Scientist: What is the target, and where does the binder sit on it?

Colleague: It is RidA from Pseudomonadota, an enamine deaminase that clears reactive metabolic intermediates. The site is a largely helical surface where charged side chains mingle with small nonpolar patches. Nothing here is measured: structures and outcomes alike are computed predictions.

Scientist: The target sequence is: MNHAVSAADRRLDALVAGEPELQPSGRYSSFFQIGDCWVSSGVVGRQGGAIIAGPLRSEEDVPIGERAAAAAVLLILRAAQKALGTLDRVDRVVTLQGFISSTADFRDHVRVMDAASACLQDVLPQSPLPARTAVGVASLPGGGAVEVIMVLATRDIPD

The starting design, a 63-residue minibinder, is: SEEEFRAIAAEAVEKRVAIEAVNLEDELGGKSADITVKLNVPFSYGVRQYSVDVTADFKFKAN

Predicted starting complex, target first:
């Protein structure tokens, strides 16, 4: 696939090199565009096509969560890149919702989702940080550690 | 393990170097240059955060 060559596209491409694209696994849309808003489905973090497994049980598991959160963001941004043709059409990231499969003793949801925020800053450094949710859940599809939903504001690219 | 620690550190460095290359290329606007930068790359292992210092050399050719 030949993307328009923006700095954001090049940063994303560098971070996802060698990773498979996300495929839908149920009866739902991978994304929805309405007006200038692009809305993702929930995406569970994967590496090499394999779900990064949770639950997160203690502080020792934070790096697993960080990896899963960042991976989910990259998968979503890759879907947005494909749908929009270029990440240069992303005006800003509006929301970042994180769902973390965790036990009752886990308390480091913020550290996990800070990795997702850092990933957004790496790819889209001009986008203000989004409104964010970081919550624990009992379980996620496929036993995943972190699931993410994002809303992007999009813009037209002038001729 | 030590192997696991090194692998995680190497992955963090690889990603950070890749991002830096794109940012420098973008700043150069298509000009050629040889640039050396020093990076302090954070990563997590277990309950702690670590960093590693890396010197990265970049060669950019004109578009």
């Amino acid at each position: 696939m030949n993307h328009a060559v923006s700095a954001a596209d090049r940063r994303l491409d560098a971070l996802v090199a060698g990773e498979p694209e996300l495929q839908p696994s149920g009866r739902y849309s991978s994304f929805f565009q309405i007006g200038d808003c692009w809305v993702s489905s929930g995406v569970v973090g994967r590496q090499g096509g394999a779900i990064i497994a949770g639950p997160l049980r203690s502080e020792e598991d934070v790096p697993i969560g960080e990896r899963a959160a960042a991976a989910a963001v990259l998968l979503i941004l890759r879907a947005a890149q494909k749908a929009l043709g270029t990440l240069d059409r992303v005006d800003r990231v509006v929301t970042l919702q994180g769902f973390i499969s965790s036990t009752a003793d886990f308390r480091d949801h913020v550290r996990v989702m800070d990795a997702a925020s850092a990933c957004l800053q790496d790819v889209l450094p001009q986008s203000p940080l989004p409104a964010r949710t970081a919550v624990g859940v009992a379980s996620l599809p496929g036993g995943g550690a972190v699931e993410v939903i994002m809303v992007l504001a999009t813009r037209d690219i002038p001729d | 393990s030590e192997e696991e620690f090194r692998a995680i550190a190497a992955e963090a460095v690889e990603k950070r170097v890749a991002i830096e290359a794109v940012n420098l290329e973008d700043e150069l606007g298509g000009k050629s240059a040889d640039i050396t930068v020093k990076l302090n790359v954070p990563f997590s292992y277990g309950v702690r955060q670590y960093s590693v210092d890396v010197t990265a050399d970049f060669k950019f050719k004109a578009n």

How do they meet?

Colleague: On the binder's helix, K15 rests against target L15, I19 against R11 and L15, and V22 against A7, R10 and R11. Binder N23 hydrogen-bonds to target R11, while E25 and D26 form salt bridges with target R10. Further along, binder S44 touches target P63 and hydrogen-bonds to E66, and binder V47 lies against target E59 and E60.

Scientist: True or false: I19K, V22L and Q49M together would cost the binder some predicted binding.

Colleague: True, a great deal. Binder I19 and V22 supply nonpolar contact around target R11, whereas Q49 has no steady partner. The mutant has no reliable placement, so its contacts are unknown. Lysine may be repelled by R11, or leucine may crowd the site.

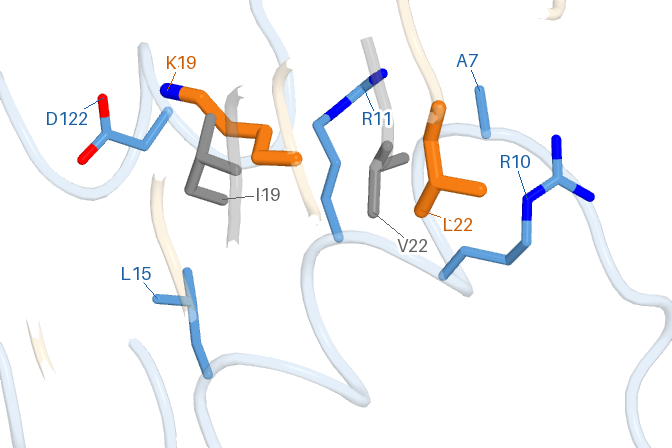
Binder edits I19K and V22L near target A7, R10, R11 and L15, with old side chains gray, new ones orange and target residues blue. Each close-up shows one of several predicted models, with close polar atoms joined by dashes; only those that persist from model to model count as bonds in the text.

Scientist: Does the R16K, V22L, V47M mutant lose or gain predicted affinity relative to the best design so far?

Colleague: It loses heavily, with no dependable docking. Binder R16 only grazes target D122, and V47 leans on target E59 and E60. V22L recurs, which suggests its extra bulk is unwelcome, but it is never tested alone.

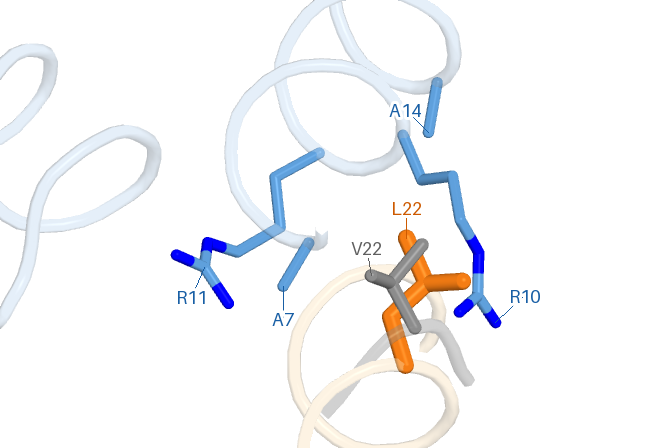
Binder edit V22L beside target A7, R10, R11 and A14.

Scientist: Is the V22N, D26Y, Y45E mutant predicted to bind more tightly?

Colleague: No, far more weakly, and its position is uncertain. Asparagine makes the binder's nonpolar contact at 22 polar, and tyrosine removes the charge that pairs D26 with target R10. Binder Y45 merely brushes target P63. The first two edits are plausible culprits, though inseparable here.

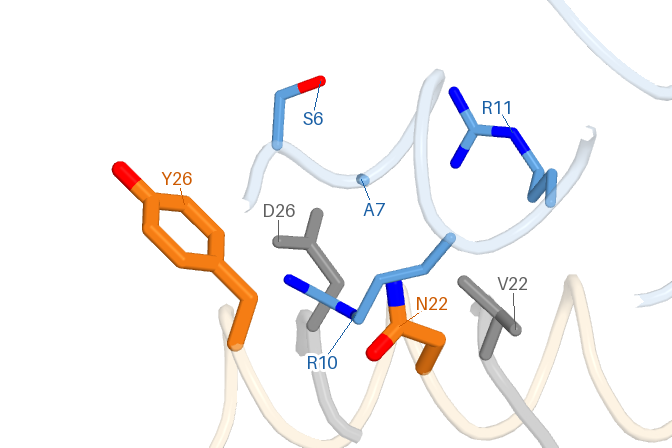
Binder edits V22N and D26Y, overlaid on the earlier pose, near target A7, R10 and R11.

Scientist: State how N23D, K38R and V47N alter the predicted interaction.

Colleague: It is diminished, and no trustworthy arrangement emerges. Binder N23 hydrogen-bonds to target R11, K38 has no regular contact, and V47 touches the target's glutamates. Aspartate might be expected to suit an arginine, but the added charge does not make this combination work.

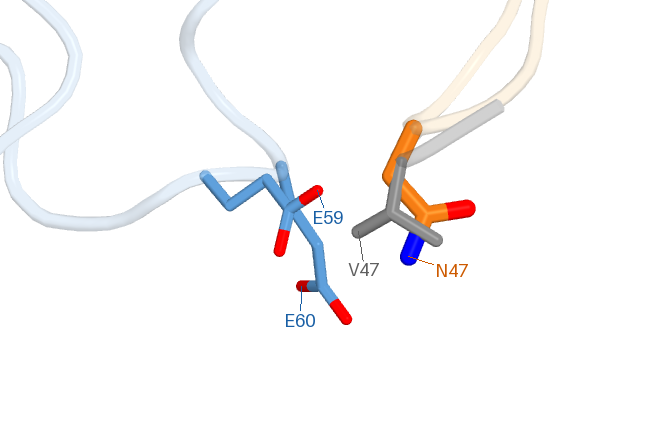
Binder edit V47N near target E59 and E60.

Scientist: True or false: N23R, D26N and Q49F would reduce predicted binding.

Colleague: True, sharply, leaving no convincing complex. The edits put a positive charge where binder N23 meets target R11 and neutralize D26, a partner of target R10. Both could make the helix less suited to those arginines. The phenylalanine's part is unclear.

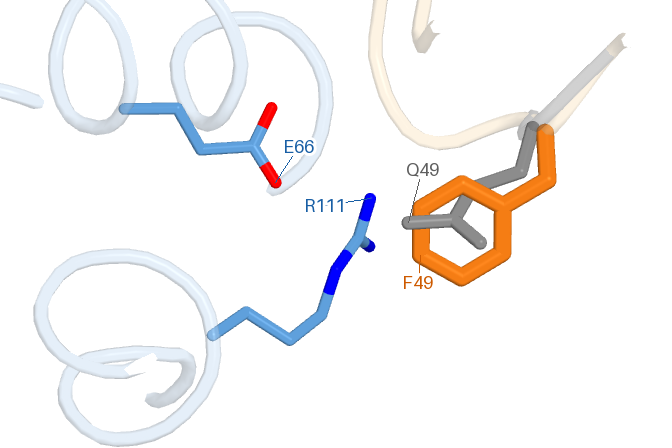
Binder edit Q49F, overlaid on the earlier pose, near target E66 and R111.

Scientist: Does D26E alone lose or gain predicted affinity?

Colleague: Neither, to any real extent. Like the aspartate, binder E26 touches target A7 and forms a salt bridge with R10. The position apparently accommodates a longer acid. The starting design remains the best so far.

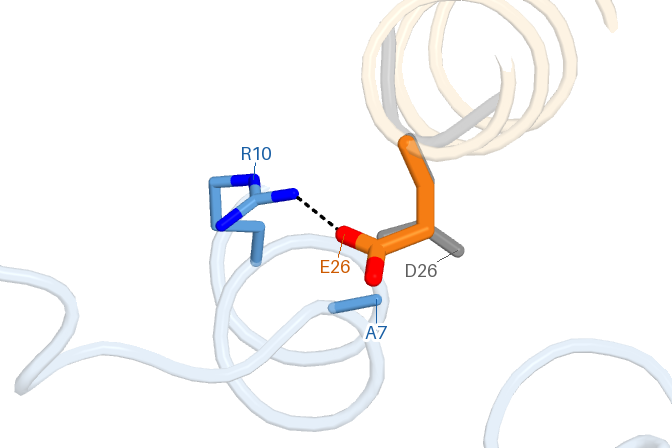
Binder edit D26E beside target A7 and R10.

Scientist: Would I19Y, V22A and E25K be expected to tighten binding?

Colleague: No, predicted binding is much weaker, with no settled pose. Tyrosine adds bulk against target R11 and L15, alanine trims the side chain lying on target A7, R10 and R11, and lysine reverses a charge paired with R10. Any of these could hurt.

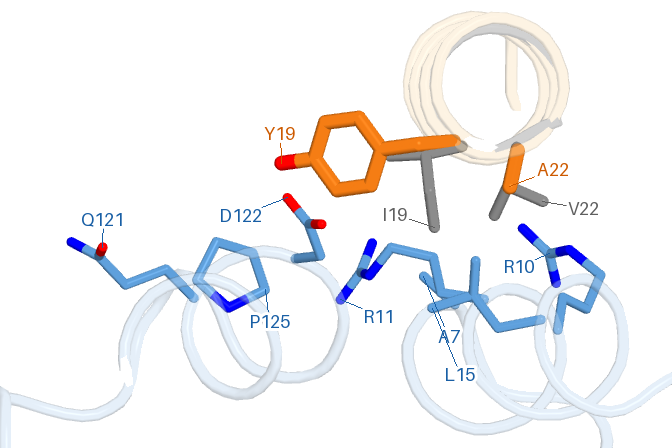
Binder edits I19Y and V22A, overlaid on the earlier pose, near target A7, R10, R11 and L15.

Scientist: How do N23D, K38E and V47N change the predicted interaction?

Colleague: They diminish it, and placement is again unreliable. The outcome is similar with arginine or glutamate at binder position 38, which starts without a steady contact. That points toward N23D, facing target R11, or V47N, facing E59 and E60.

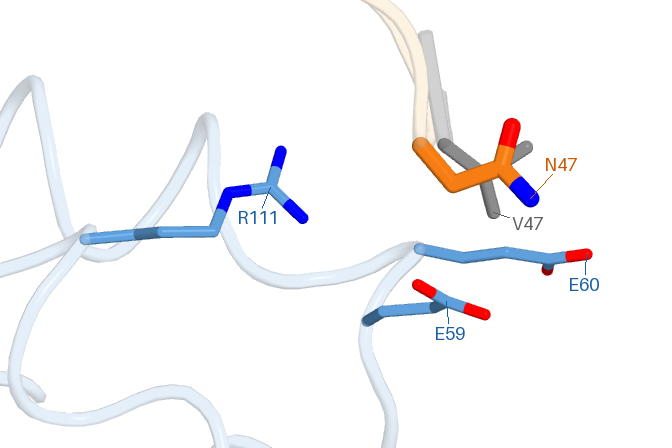
Binder edit V47N near target E59, E60 and R111.

Scientist: True or false: R16N alone would cost predicted binding.

Colleague: True, and the loss is large, with no credible docking. Binder R16 makes only glancing contact with target D122, so the contacts hardly explain it. Perhaps attraction to that acid matters, or asparagine, a poorer helix former, unsettles the binder.

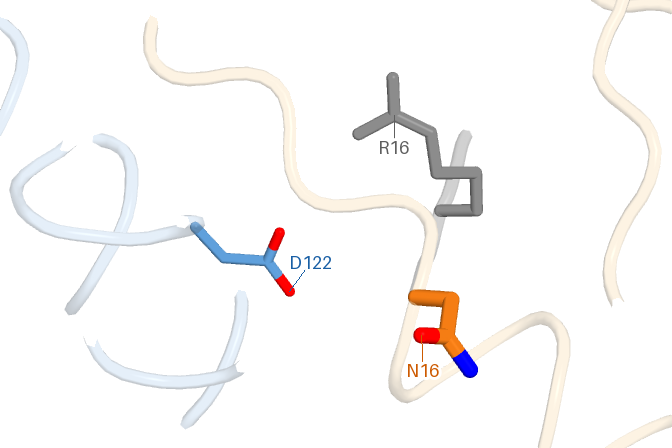
Binder edit R16N, overlaid on the earlier pose, near target D122.

Scientist: Does V47N by itself lose or gain predicted affinity?

Colleague: Neither. Binder N47 keeps contact with target E59 and lets go of E60, so this loop seems not to need a nonpolar side chain. That makes N23D the likelier liability in the mutants containing both. V47N is not kept here.

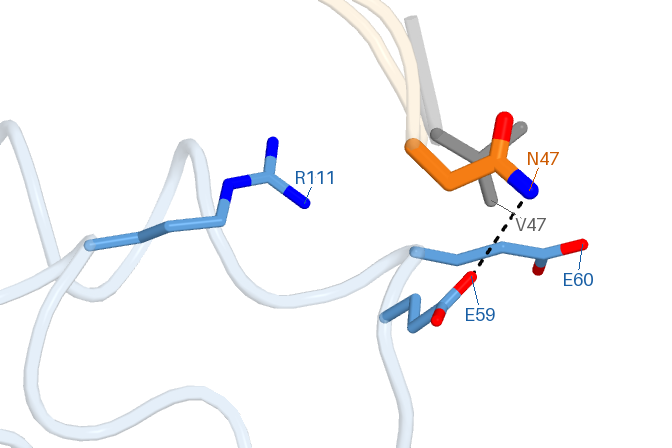
Binder edit V47N beside target E59, E60 and R111.

Scientist: Is the V22K mutant predicted to bind more tightly?

Colleague: No, much more weakly, and it cannot be placed with confidence. Binder V22 nestles against target A7, R10 and R11. Lysine probably brings both excess length and a repelling charge. Since mutants carrying leucine, asparagine or alanine here also suffer, valine's compact nonpolar shape may matter too.

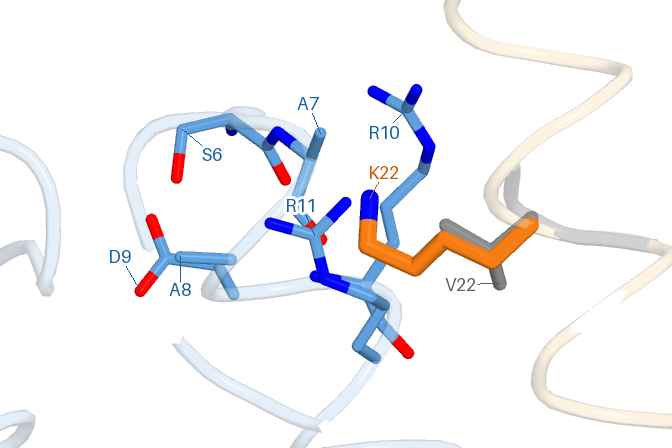
Binder edit V22K, overlaid on the earlier pose, near target A7, R10 and R11.

Scientist: State what E11L, R16G and Q49M do to the predicted interaction.

Colleague: They greatly diminish it, and the pose is unresolved. Binder E11 just skims target Q47, and binder Q49 lacks a lasting contact. Glycine removes the side chain near target D122 and tends to destabilize helices, so R16G is a reasonable suspect, given R16N.

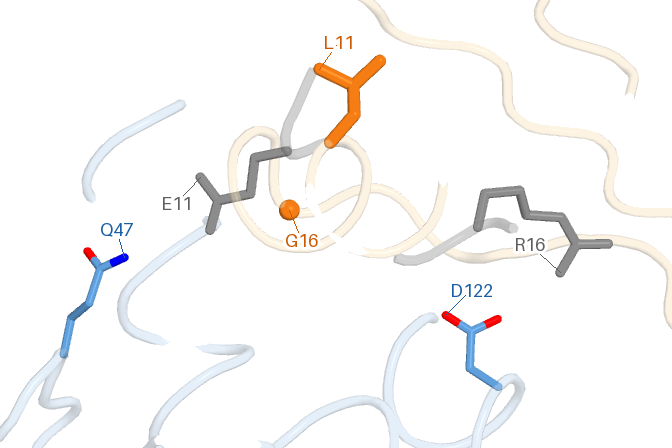
Binder edits R16G and E11L, overlaid on the earlier pose, near target Q47 and D122.

Scientist: True or false: D26E, Y45R and V47N together would cost predicted binding.

Colleague: False; it gains predicted binding, and the binder shifts. Binder E26 pairs with target R11 instead of R10, N47 moves onto target I64, and R45 grazes target R67. Binder S44 trades its hydrogen bond with target E66 for one with R67, and K15 gains one to the backbone of target L15, although binder E11 now sits near the like-charged target E19.

D26E and V47N each change little alone, so Y45R or the combination presumably drives the gain, which R45's faint contact does not explain. All three edits carry forward in the new best design so far.

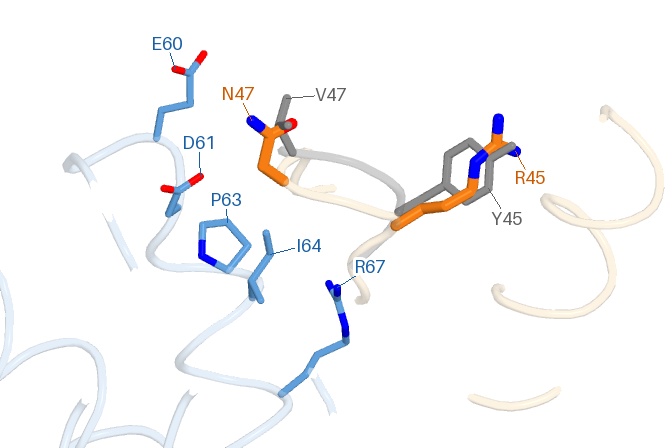
Binder edits V47N and Y45R, with the old binder overlaid on the new pose, near target P63, I64 and R67.

Scientist: Does Q49R lose or gain predicted affinity relative to that design?

Colleague: It gains. In the shifted pose, binder Q49 touches target P63 and hydrogen-bonds to E66. Arginine keeps the P63 contact and forms a salt bridge with E66, which apparently outweighs the nearby positive charge of target R111. Q49R is kept.

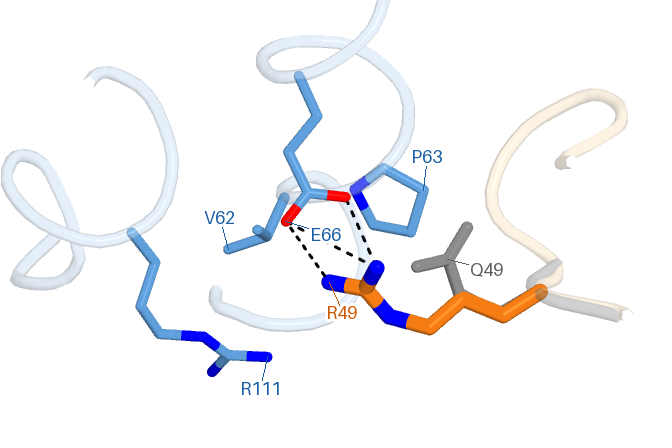
Binder edit Q49R near target V62, P63, E66 and R111.

Scientist: Are F5L, R48K and K59T predicted to make binding tighter?

Colleague: No, it is essentially unchanged. None of these binder positions has a persistent target contact before or after, which fits the lack of effect. The edits are set aside.

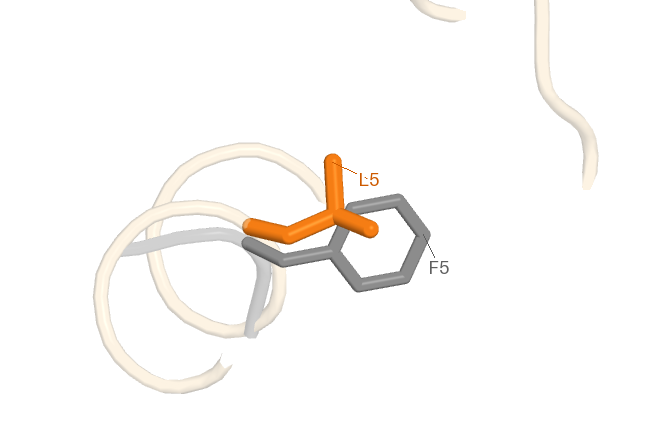
Binder edit F5L, with no target residue close enough to draw.

Scientist: How do R16K, A18V and N23W alter the predicted interaction?

Colleague: It is severely diminished, with no reliable binding position. In the best design so far, binder R16 forms a salt bridge with target D122, A18 lightly touches target A14, and N23 hydrogen-bonds to target R11. Lysine keeps the charge but changes its reach, while valine and tryptophan may crowd the helix face. No single edit can be blamed.

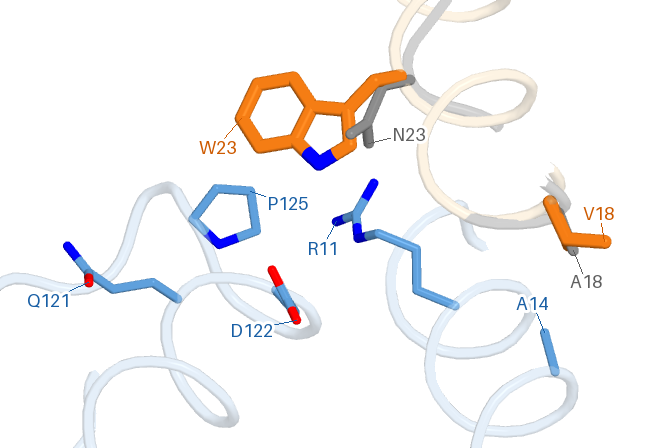
Binder edits N23W and A18V near target R11, A14 and D122.

Scientist: True or false: F5L, E11D and I19V would weaken predicted binding.

Colleague: False; predicted binding improves. Binder V19 still lies against target R11 and L15, the shorter D11 no longer sits close to target E19, and L5 stays out of contact. Binder K15 loses its hydrogen bond to the target backbone. Less repulsion or a better fit at 19 could explain the gain, but neither is isolated. All three edits are kept.

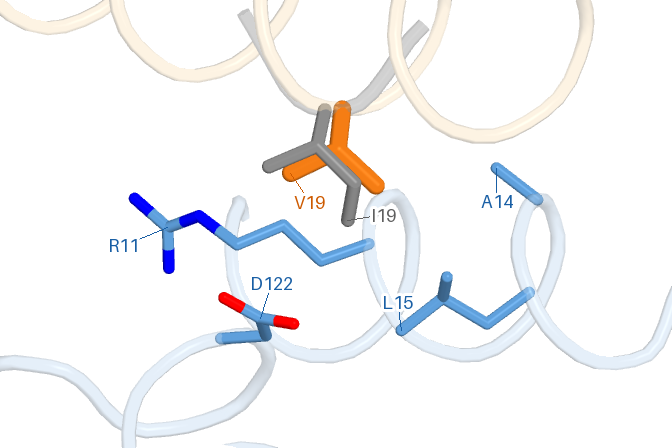
Binder edit I19V beside target R11, A14, L15 and D122.

Scientist: Does R48K lose or gain predicted affinity?

Colleague: Neither. Arginine and lysine alike make no sustained target contact at this binder position, and the charge is conserved. R48 stays.

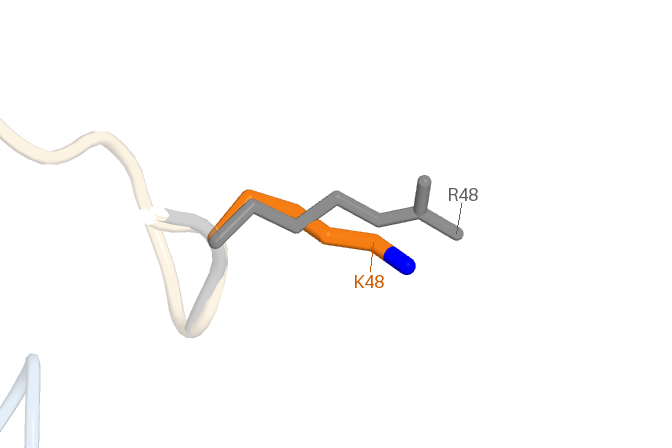
Binder edit R48K, with no target residue close enough to draw.

Scientist: Which design is best overall?

Colleague: The one carrying F5L, E11D, I19V, D26E, Y45R, V47N and Q49R. It is predicted to bind far better than the start, with a confidently modelled interface. Its sequence is: SEEELRAIAADAVEKRVAVEAVNLEEELGGKSADITVKLNVPFSRGNRRYSVDVTADFKFKAN

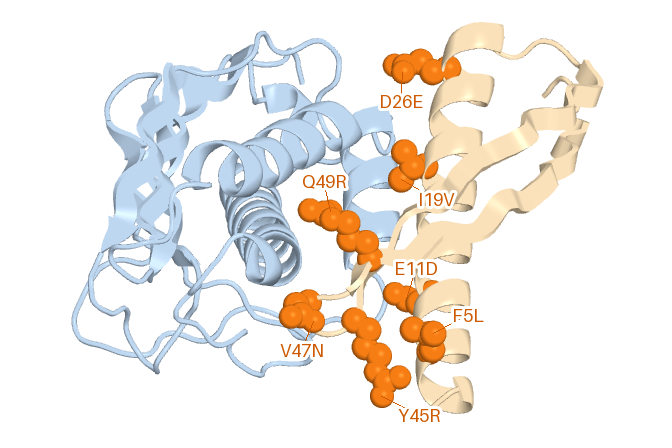
The whole final complex, with the target pale blue, the binder pale orange and side chains that differ from the start as orange spheres.

Scientist: What does this target want from a binder?

Colleague: The predictions favor a helix with compact nonpolar side chains, V19 and V22, against target A7, R10, R11 and L15. Around them, binder E25 and E26 pair with target R10 and R11, N23 hydrogen-bonds to R11, K15 rests on target L15, and R16 pairs with target D122.

At the second patch, they favor arginine at binder position 49, facing target P63 and E66. Binder S44 and the G46 backbone hydrogen-bond to target R67, and N47 lies on target I64, in a pose that arrives with D26E, Y45R and V47N together. Binder positions 5, 48 and 59 appear tolerant.

The clearest things to avoid are lysine at binder position 22 and asparagine at 16, each predicted to be very costly alone. With less certainty, because the edits come in groups, the predictions also disfavor replacing N23, adding bulk or positive charge at 19, and removing the acids that face the target's arginines.